# Editing a nanobody against the BRCT domain of a DNA ligase

A single tyrosine stands out among the lysine-rich loops of this binding site, on the BRCT domain of DNA ligase from Caldicellulosiruptor saccharolyticus. The binder is a nanobody, whose framework carries three binding loops, CDR1 to CDR3. All structures and binding changes here are computed predictions rather than experimental observations.

Target sequence: AKSDILKGYTFVLTGALSKYSRSQAKEILESLGARVSESVSKKTTAVIVGEDPGSKLTKAQELNVKILYEQDFERLISAKSHEEVEKILM

Starting nanobody: QVQLVESGGGMVQPGGSLRLSCAASGFSLRYYVMSWVRRAPGKGPEWVSDILVRLGRTWYADSVKGRFTISRDNAKNTLYLQMNSLKPEDTALYYCARSEGPDEDATDHWGQGTQVTVSS

Co-folded model of the target and the binder:
């Protein structure tokens, strides 16, 4: 990873983002120190939801996992400080 | 080397309190999900509580909600479990554990445990 700004966080991607492929979004998050998982659990930091999401959004709602959308994703990957990231994820 | 060392166990009467500590070395707690897990005699491991340390998000098993509180001190690199209103069914060997990911298979380190015994 080129940075640790997102170290300690785990994200799940679901649906299609308009500006990023699934693999591009994953690579960006991982370059910032995050983990990207294929399944949602109660320990998932947030699910990032694009268009036409599937069952992962339903699972996130059932588990009361934080839900982020593409605008939130863009703020997250542009953040300059740990505090900025924390505000987005709280 | 990564090490987790639990302490603070002991014998206590029903209704009593104990505070468990888990001293971590070889890594910073800050970047992990940390857990308390217990094993009662003749039973398999039972999850007790998690904390996502960077955000302070916590989760509890239903059997301990309202009685136990997980916390940490990042400066001391130490995880805590405050246990109040203890019951005989809380008797167990208590472990802290480190996870790198969101599922149970991501646990990569355990301590040796500290014994809690709740009896009259």
């Amino acid at each position: 990873a080129k940075s640790d700004i997102l170290k300690g966080y785990t994200f799940v991607l679901t649906g299609a983002l308009s500006k990023y492929s699934r693999s591009q979004a994953k690579e960006i998050l991982e370059s910032l120190g995050a983990r990207v998982s294929e399944s949602v659990s109660k320990k998932t930091t947030a699910v990032i939801v694009g268009e036409d999401p599937g069952s992962k959004l339903t699972k996130a709602q059932e588990l009361n996992v934080k839900i982020l959308y593409e605008q939130d994703f863009e703020r997250l990957i542009s953040a300059k400080s740990h505090e900025e990231v924390e505000k987005i994820l709280m | 080397q990564v090490q987790l060392v639990e302490s603070g166990g002991g014998m206590v009467q029903p209704g009593g309190s104990l505070r468990l500590s888990c001293a971590a070395s070889g890594f910073s707690l800050r970047y992990y999900v940390m857990s308390w897990v217990r094993r009662a005699p003749g039973k398999g491991p039972e999850w007790v509580s998690d904390i996502l340390v960077r955000l302070g998000r916590t989760w509890y098993a239903d059997s301990v909600k309202g009685r136990f509180t997980i916390s940490r001190d990042n400066a001391k690199n130490t995880l805590y479990l405050q246990m109040n209103s203890l019951k005989p069914e809380d008797t167990a060997l208590y472990y802290c554990a480190r996870s790198e990911g969101p599922d149970e298979d991501a646990t990569d380190h355990w301590g040796q445990g500290t014994q809690v015994t709740v009896s009259s």

Numbering runs sequentially along each chain, not by an antibody scheme. At the start, CDR2 meets the target's Tyr9 through Arg54 and Leu55, while its Asp50 forms a salt bridge with the target's Lys43. Each candidate is made from, and compared with, the best design so far, called the working design.

## Valine 33 to glutamate, proline 102 to glycine

What comes of an acid in CDR1 and a glycine in CDR3? Predicted affinity falls sharply. Glu33 forms a salt bridge with the target's Lys43, where valine had no steady contact, but Gly102 gives up most of proline's packing against the target's Thr10 and Lys43. Lost packing or a crowded charge could be responsible.

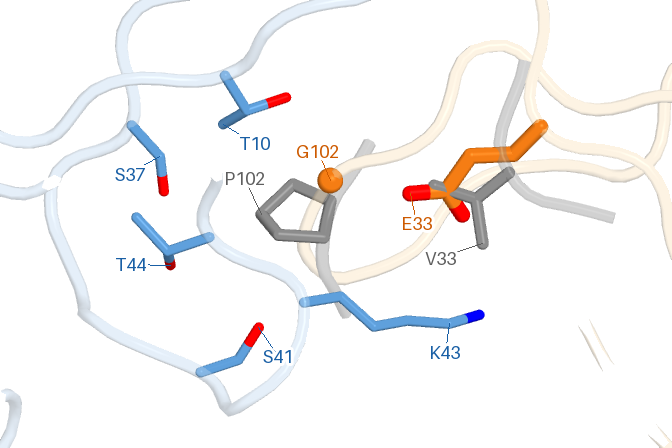
Valine 33 to glutamate and proline 102 to glycine, with old side chains gray, new ones orange and target residues, including Thr10 and Lys43, blue. Here and below, any dashes link polar atoms that lie close in one sampled model; the text follows the consensus of the predictions, so the two can differ.

## Leucine 52 to isoleucine

Does moving a side chain's branch point matter in CDR2? It lowers predicted affinity. Leucine only grazes the target's Gly8 and Thr45, whereas isoleucine rests against its Tyr9. That apparent gain leaves the decline unexplained.

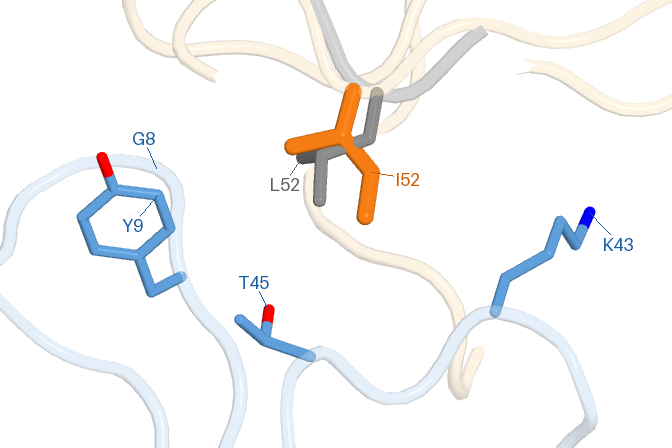
Leucine 52 to isoleucine, with the target's Gly8, Tyr9 and Thr45.

## Valine 33 to tyrosine, arginine 57 to tyrosine

How do two new tyrosines fare? Predicted affinity falls. In CDR1, Tyr33 gains hydrogen bonds to the target's Thr45 and the backbone of its Lys43. In CDR2, Tyr57 merely brushes the target's Leu89 and Met90, losing arginine's hydrogen bonds to the target backbone at Thr45 and Leu89. The loss may outweigh the gain, though the edits are not separated.

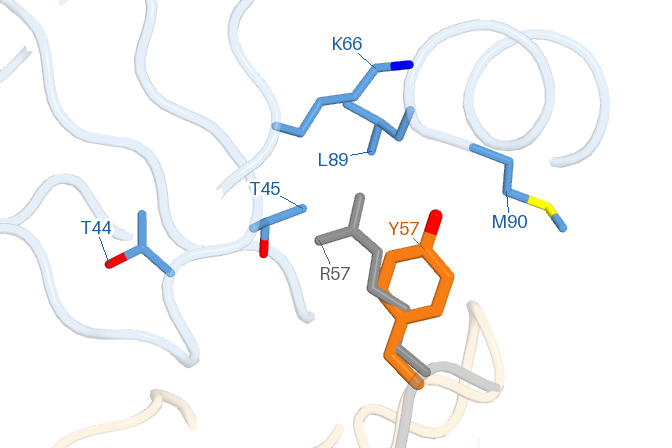
Arginine 57 to tyrosine, with the target's Thr45, Leu89 and Met90.

## Tyrosine 31 to arginine

What does a positive charge do here in CDR1? Predicted affinity drops. Arg31 retains tyrosine's packing against the target's Lys7 and adds packing and a salt bridge with its Asp4. However, the binder's Arg54 loses its packing against the target's Tyr9 and its hydrogen bond to His82, so the new pairing may come at a neighbor's expense.

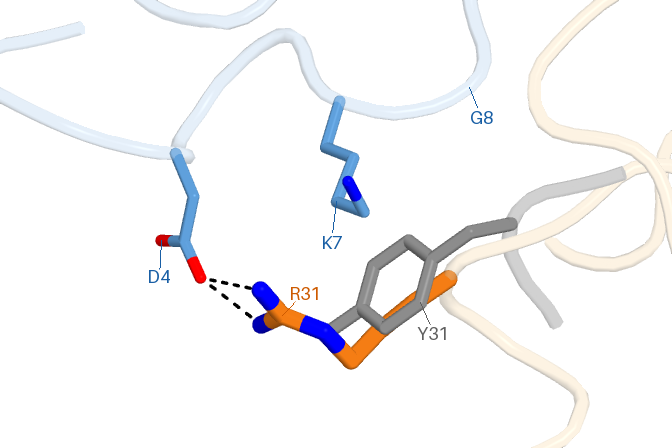
Tyrosine 31 to arginine, beside the target's Asp4 and Lys7.

## Leucine 29 to isoleucine, arginine 30 to methionine

What happens when two adjacent CDR1 residues change? Predicted affinity rises, and both edits enter the working design. Position 29 has no steady target contact before or after, and Met30 loses arginine's faint touch on the target's His82. The binder's Pro102 also stops packing against the target's Lys43.

These contacts do not explain the gain. Removing a positive charge near a lysine-rich site might help, as might a change in loop shape, but neither edit can be credited alone.

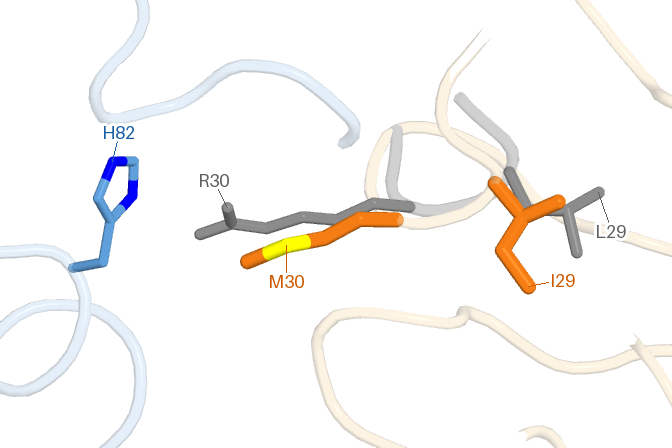
Leucine 29 to isoleucine and arginine 30 to methionine, with the target's His82.

## Arginine 54 to glutamine

How does a neutral amide compare with arginine in CDR2? Predicted affinity falls steeply. Gln54 keeps the packing and hydrogen bond with the target's Tyr9 and the bond to its Lys7 backbone, but loses the target's His82 and Ile5. Elsewhere, the binder's Pro102 regains the target's Lys43, while Glu100 in CDR3 loses a backbone hydrogen bond with the target's Arg35. Arginine's reach and charge probably help it span the target's strand and helix.

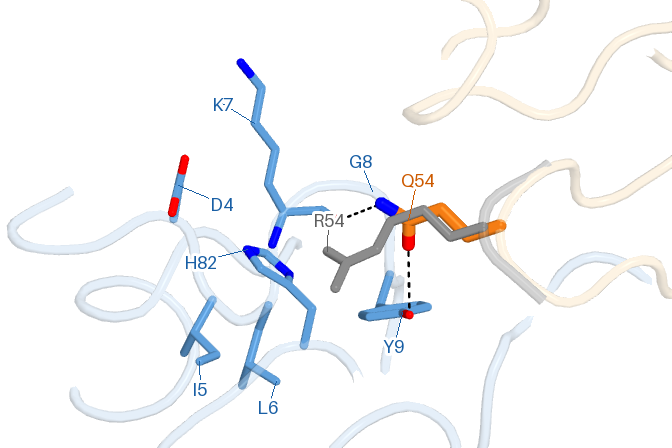
Arginine 54 to glutamine, among the target's Ile5, Lys7, Tyr9 and His82.

## Aspartate 103 to isoleucine

What if this CDR3 acid becomes hydrophobic? Predicted affinity declines. Neither side chain holds a steady target contact, yet the interface rearranges. The binder's Tyr31 and Tyr32 settle against the target's His82 and Lys7, respectively, and framework Trp47 moves from the target's Lys42 to Lys43. The binder's Arg54 loses its hydrogen bonds to the target's Lys7 and Tyr9. One possible cost is weaker long-range attraction to this positively charged site.

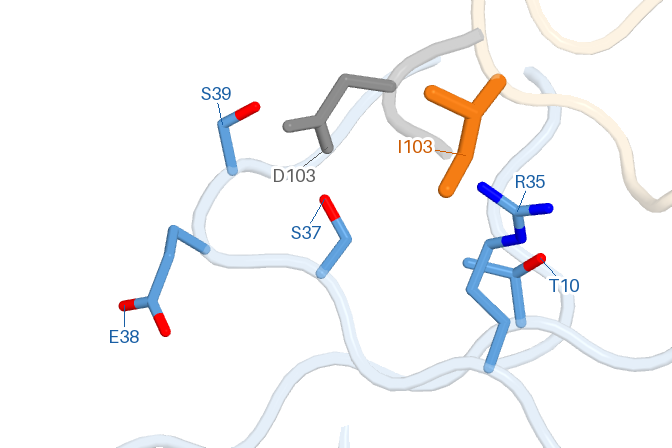
Aspartate 103 to isoleucine, with the target's Arg35, Ser37 and Glu38.

## Aspartate 103 to serine

And a small polar residue in the same place? Predicted affinity falls here too. Ser103 lightly touches the target's Arg35, and the binder shifts its pose. The contacts rearrange much as with isoleucine, with an added hydrogen bond from the binder's Tyr32 to the target's Lys7. Polarity alone seems not to replace the charge.

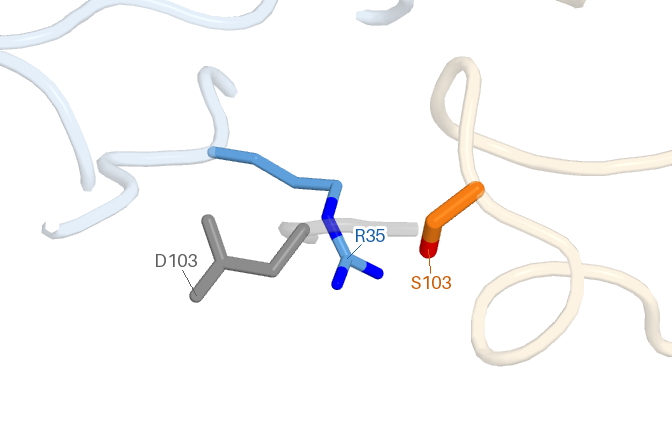
Aspartate 103 to serine near the target's Arg35, with the old binder laid onto the new pose.

## Arginine 57 to glutamine

What does a shorter hydrogen-bond donor do at this CDR2 position? Predicted affinity drops a long way. Arginine bonds to the target backbone at both Thr45 and Leu89, whereas the glutamine candidate cannot be placed reliably on the target. Its contacts are therefore unknown, but glutamine plausibly lacks the length and donor groups to bridge those points.

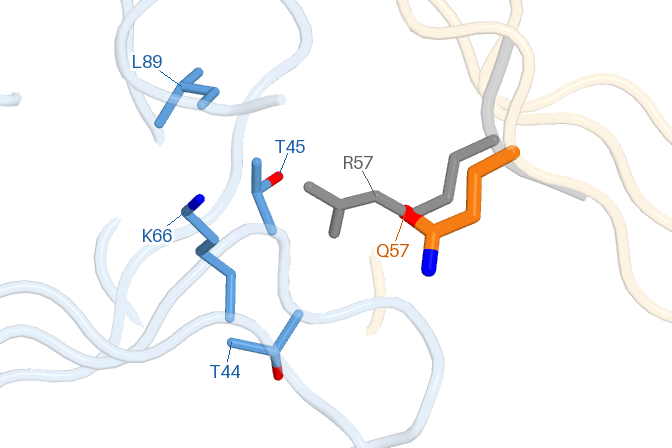
Arginine 57 to glutamine, with the target's Thr45 and Leu89.

## Glutamate 100 to tyrosine, aspartate 105 to glutamine

What follows when two CDR3 acids turn neutral? Predicted affinity goes down. Glu100 had a salt bridge and a backbone hydrogen bond with the target's Arg35, which Tyr100 only skims. Position 105 goes from no steady contact to grazing the target's Lys43. The binder's Arg54 also trades the target's Lys7 and Tyr9 for a salt bridge with Glu86. Lost negative charge is a plausible cause, from either edit or both.

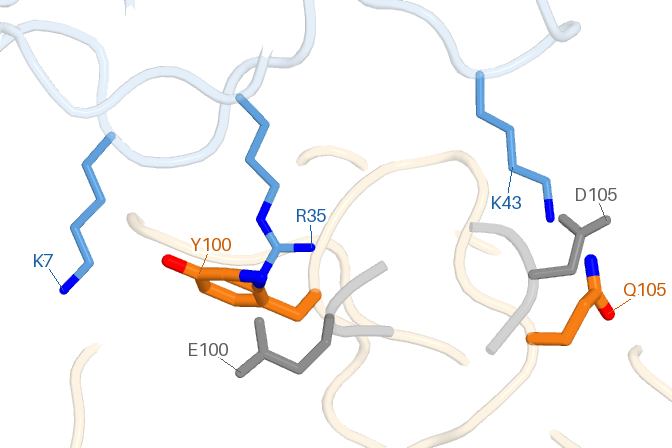
Glutamate 100 to tyrosine and aspartate 105 to glutamine, with the target's Lys7, Arg35 and Lys43.

## Tyrosine 31 to threonine, glutamate 104 to aspartate

How do smaller side chains in CDR1 and CDR3 fare? The pair lowers predicted affinity. Thr31 still lies against the target's Lys7, while Asp104 loses glutamate's slight contact with the target's Lys43. The binder's Arg54 lets go of the target's Lys7 backbone and Tyr9. Nothing new offsets these losses, which may explain the result without singling out either edit.

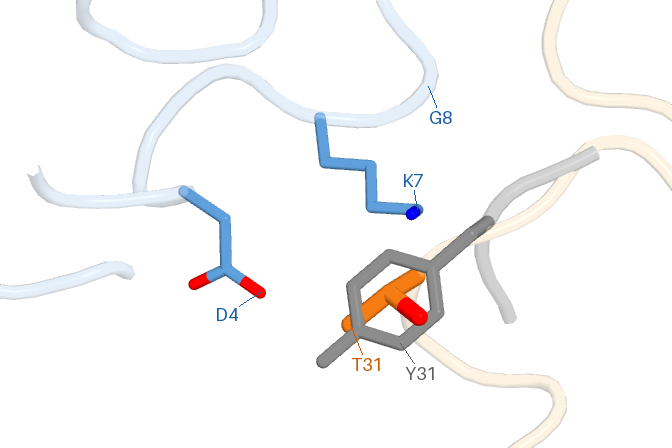
Tyrosine 31 to threonine, beside the target's Lys7 and Gly8.

## Tryptophan 59 to glutamate

Does a target lysine prefer a ring or an acid in CDR2? With the acid, predicted affinity falls. Trp59 lies against the target's Lys42 and hydrogen-bonds to its backbone. Glu59 finds no steady partner, and the binder's Trp47 loses that lysine too. Lysine has a long hydrocarbon stem, which a broad ring probably covers better.

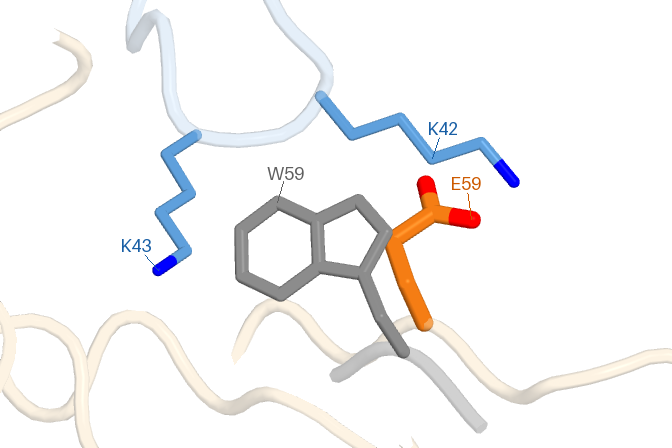
Tryptophan 59 to glutamate, with the target's Lys42 and Lys43.

## Aspartate 103 to tyrosine

What does a large aromatic residue bring to this part of CDR3? Predicted affinity decreases. Where aspartate had no steady contact, Tyr103 just reaches the target's Ser39 and Ser41, and the binder's Trp47 loses the target's Lys42. Three very different neutral replacements now point to the value of aspartate's charge.

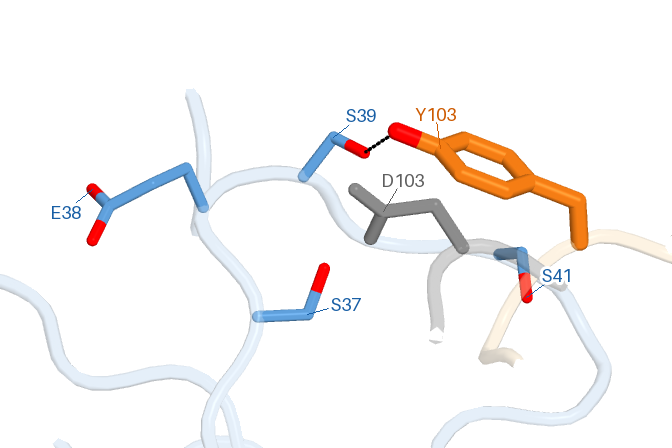
Aspartate 103 to tyrosine, near the target's Ser39 and Ser41.

## Leucine 55 to valine

How much difference does one carbon make in CDR2? Predicted affinity falls heavily. Leu55 nestles against the target's Tyr9, Glu86 and Leu89, but with valine no dependable binding pose emerges. The shorter side chain, branched close to the backbone, may be unable to fill this space between strand and helix.

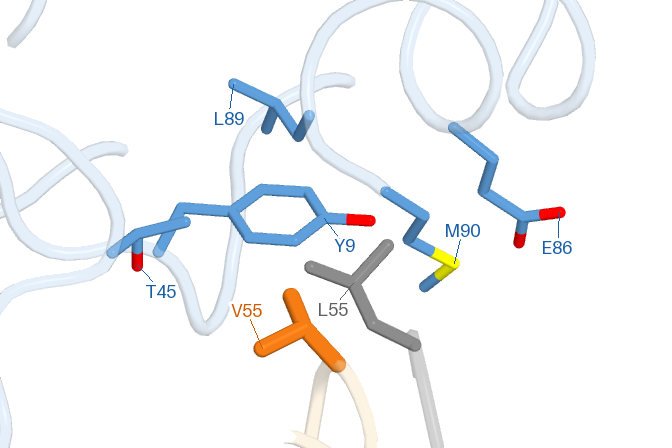
Leucine 55 to valine, among the target's Tyr9, Glu86 and Leu89.

## Tyrosine 31 to asparagine

What does a small amide do here in CDR1? Predicted affinity rises, and Asn31 joins the working design. It preserves the packing against the target's Lys7, and its backbone now hydrogen-bonds to the backbone of the target's Gly8.

The pose shifts as well. The binder's Tyr32 and Leu52 pack against the target's Lys7 and Tyr9, respectively, and framework Trp47 moves from the target's Lys42 to Lys43. The binder's Arg54 loses its hydrogen bonds to the target's Lys7 and Tyr9, so those appear dispensable. Asparagine may favor a loop shape that allows the backbone pairing, which neither arginine nor threonine produces.

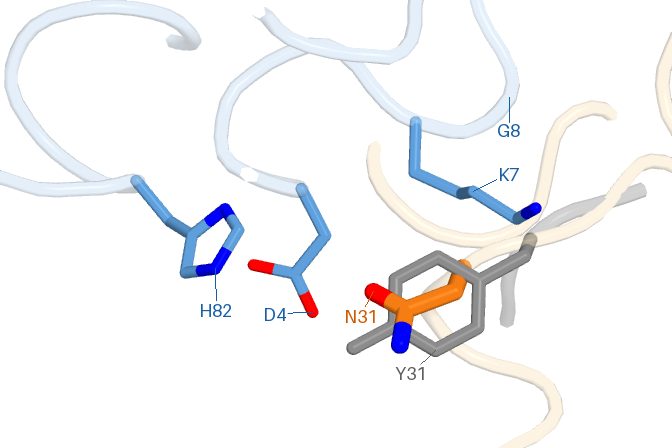
Tyrosine 31 to asparagine, with the target's Lys7 and Gly8.

## Leucine 52 to histidine, glutamate 100 to tryptophan

What comes of new rings in CDR2 and CDR3? There is a large fall in predicted affinity. His52 keeps the packing against the target's Tyr9 and bonds to its Gly8 backbone, while the binder's Asn31 loses its own bond there. Trp100 rests on the target's Arg35, giving up the salt bridge that glutamate now makes with the target's Lys7. Framework Trp47 also loses the target's Lys43. Either edit could be costly.

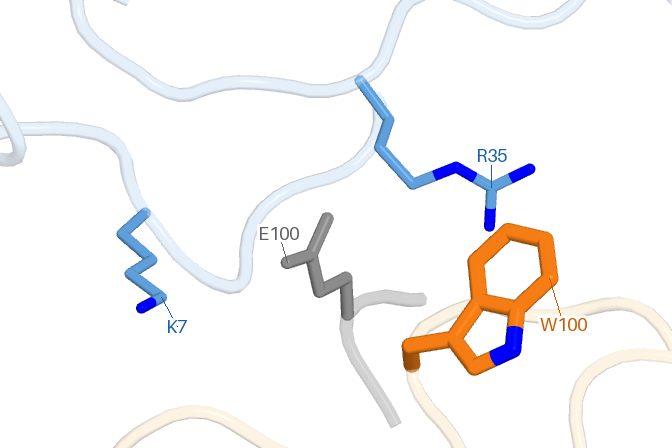
Glutamate 100 to tryptophan, with the target's Lys7 and Arg35.

## Proline 102 to aspartate

How does another acid in CDR3 fare? Predicted affinity falls. Asp102 stays against the target's Lys43 and hydrogen-bonds to its Ser41, but loses proline's packing against the target's Thr10. This spot seems to favor compact nonpolar contact over added charge.

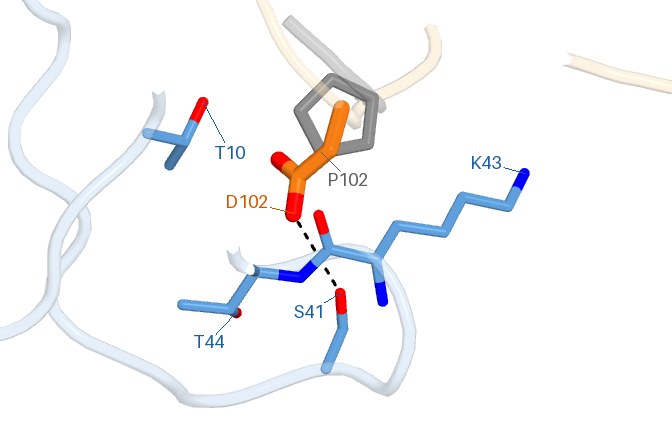
Proline 102 to aspartate, among the target's Thr10, Ser41 and Lys43.

## Proline 102 to alanine

And a methyl group in the same place? Predicted affinity rises, so the working design takes Ala102. It keeps the packing against the target's Thr10 and Lys43, and its backbone gains a hydrogen bond to that threonine. The binder's Ala106 also comes to rest on the target's Arg35.

Unlike proline, alanine has a backbone NH to donate. So do glycine and aspartate, but neither candidate kept the packing against the threonine, which suggests that alanine benefits from offering both.

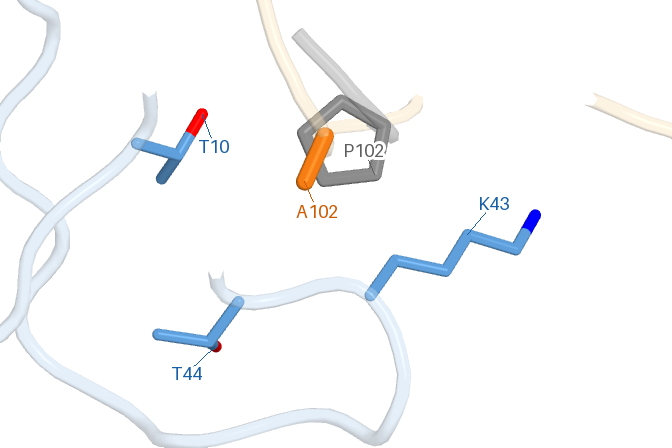
Proline 102 to alanine, with the target's Thr10 and Lys43.

## Leucine 52 to histidine

What does this CDR2 histidine do by itself? Predicted affinity falls sharply. Like leucine, it lies against the target's Tyr9. Once again it bonds to the target's Gly8 backbone while the binder's Asn31 loses that partner, suggesting competition between the two. Since isoleucine also lowered predicted affinity, before Asn31 was present, leucine's shape probably matters too.

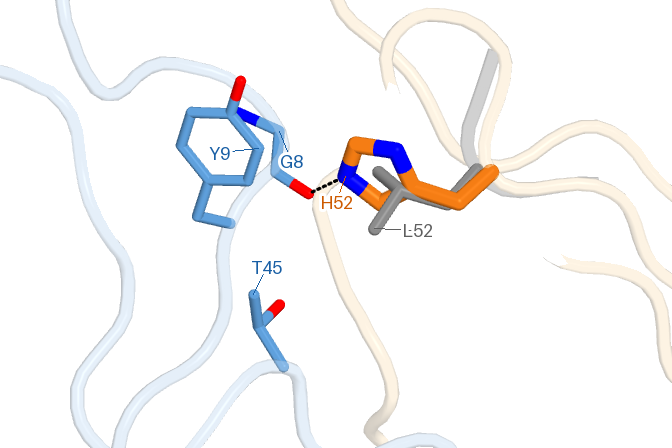
Leucine 52 to histidine, beside the target's Gly8 and Tyr9.

## The resulting design

The best design carries four edits: leucine 29 to isoleucine, arginine 30 to methionine, tyrosine 31 to asparagine and proline 102 to alanine. Its predicted affinity is far above that of the starting nanobody, and its interface is modelled with confidence.

Final sequence: QVQLVESGGGMVQPGGSLRLSCAASGFSIMNYVMSWVRRAPGKGPEWVSDILVRLGRTWYADSVKGRFTISRDNAKNTLYLQMNSLKPEDTALYYCARSEGADEDATDHWGQGTQVTVSS

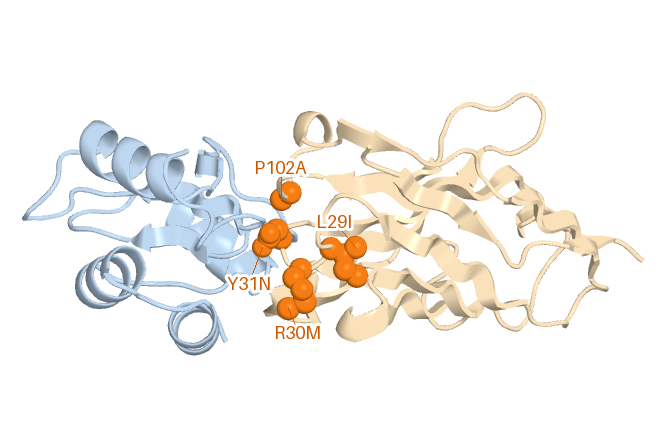
The whole final complex, with the target pale blue, the binder pale orange and side chains that differ from the start as orange spheres.

## What this target wants from a binder

The predictions favor an interface anchored by CDR2. Leucines at binder positions 52 and 55 cover the target's Tyr9. Two long arginines flank Leu55: Arg54 lies against the target's His82 and forms a salt bridge with its Glu86, while Arg57 links the target backbone at Thr45 and Leu89. The target's Lys42 and Lys43 are met by the binder's Trp47 and Trp59 rings, with its Asp50 supplying an opposite charge.

In CDR1, the predictions favor asparagine at 31, paired with the target's Gly8 backbone, along with Ile29 and Met30 as a pair. In CDR3, they favor alanine at 102 against the target's Thr10, with acids retained nearby. The binder's Asp103 and Asp105 both end up in salt bridges with the target's Arg35, despite having no steady contacts earlier.

The predictions argue against shortening the binder's Arg54, Leu55 or Arg57, replacing its Leu52 or Trp59, or neutralizing its CDR3 acids. They also discourage judging an edit by a new hydrogen bond or salt bridge alone, since several candidates gain one, give up existing contacts and fall in predicted affinity.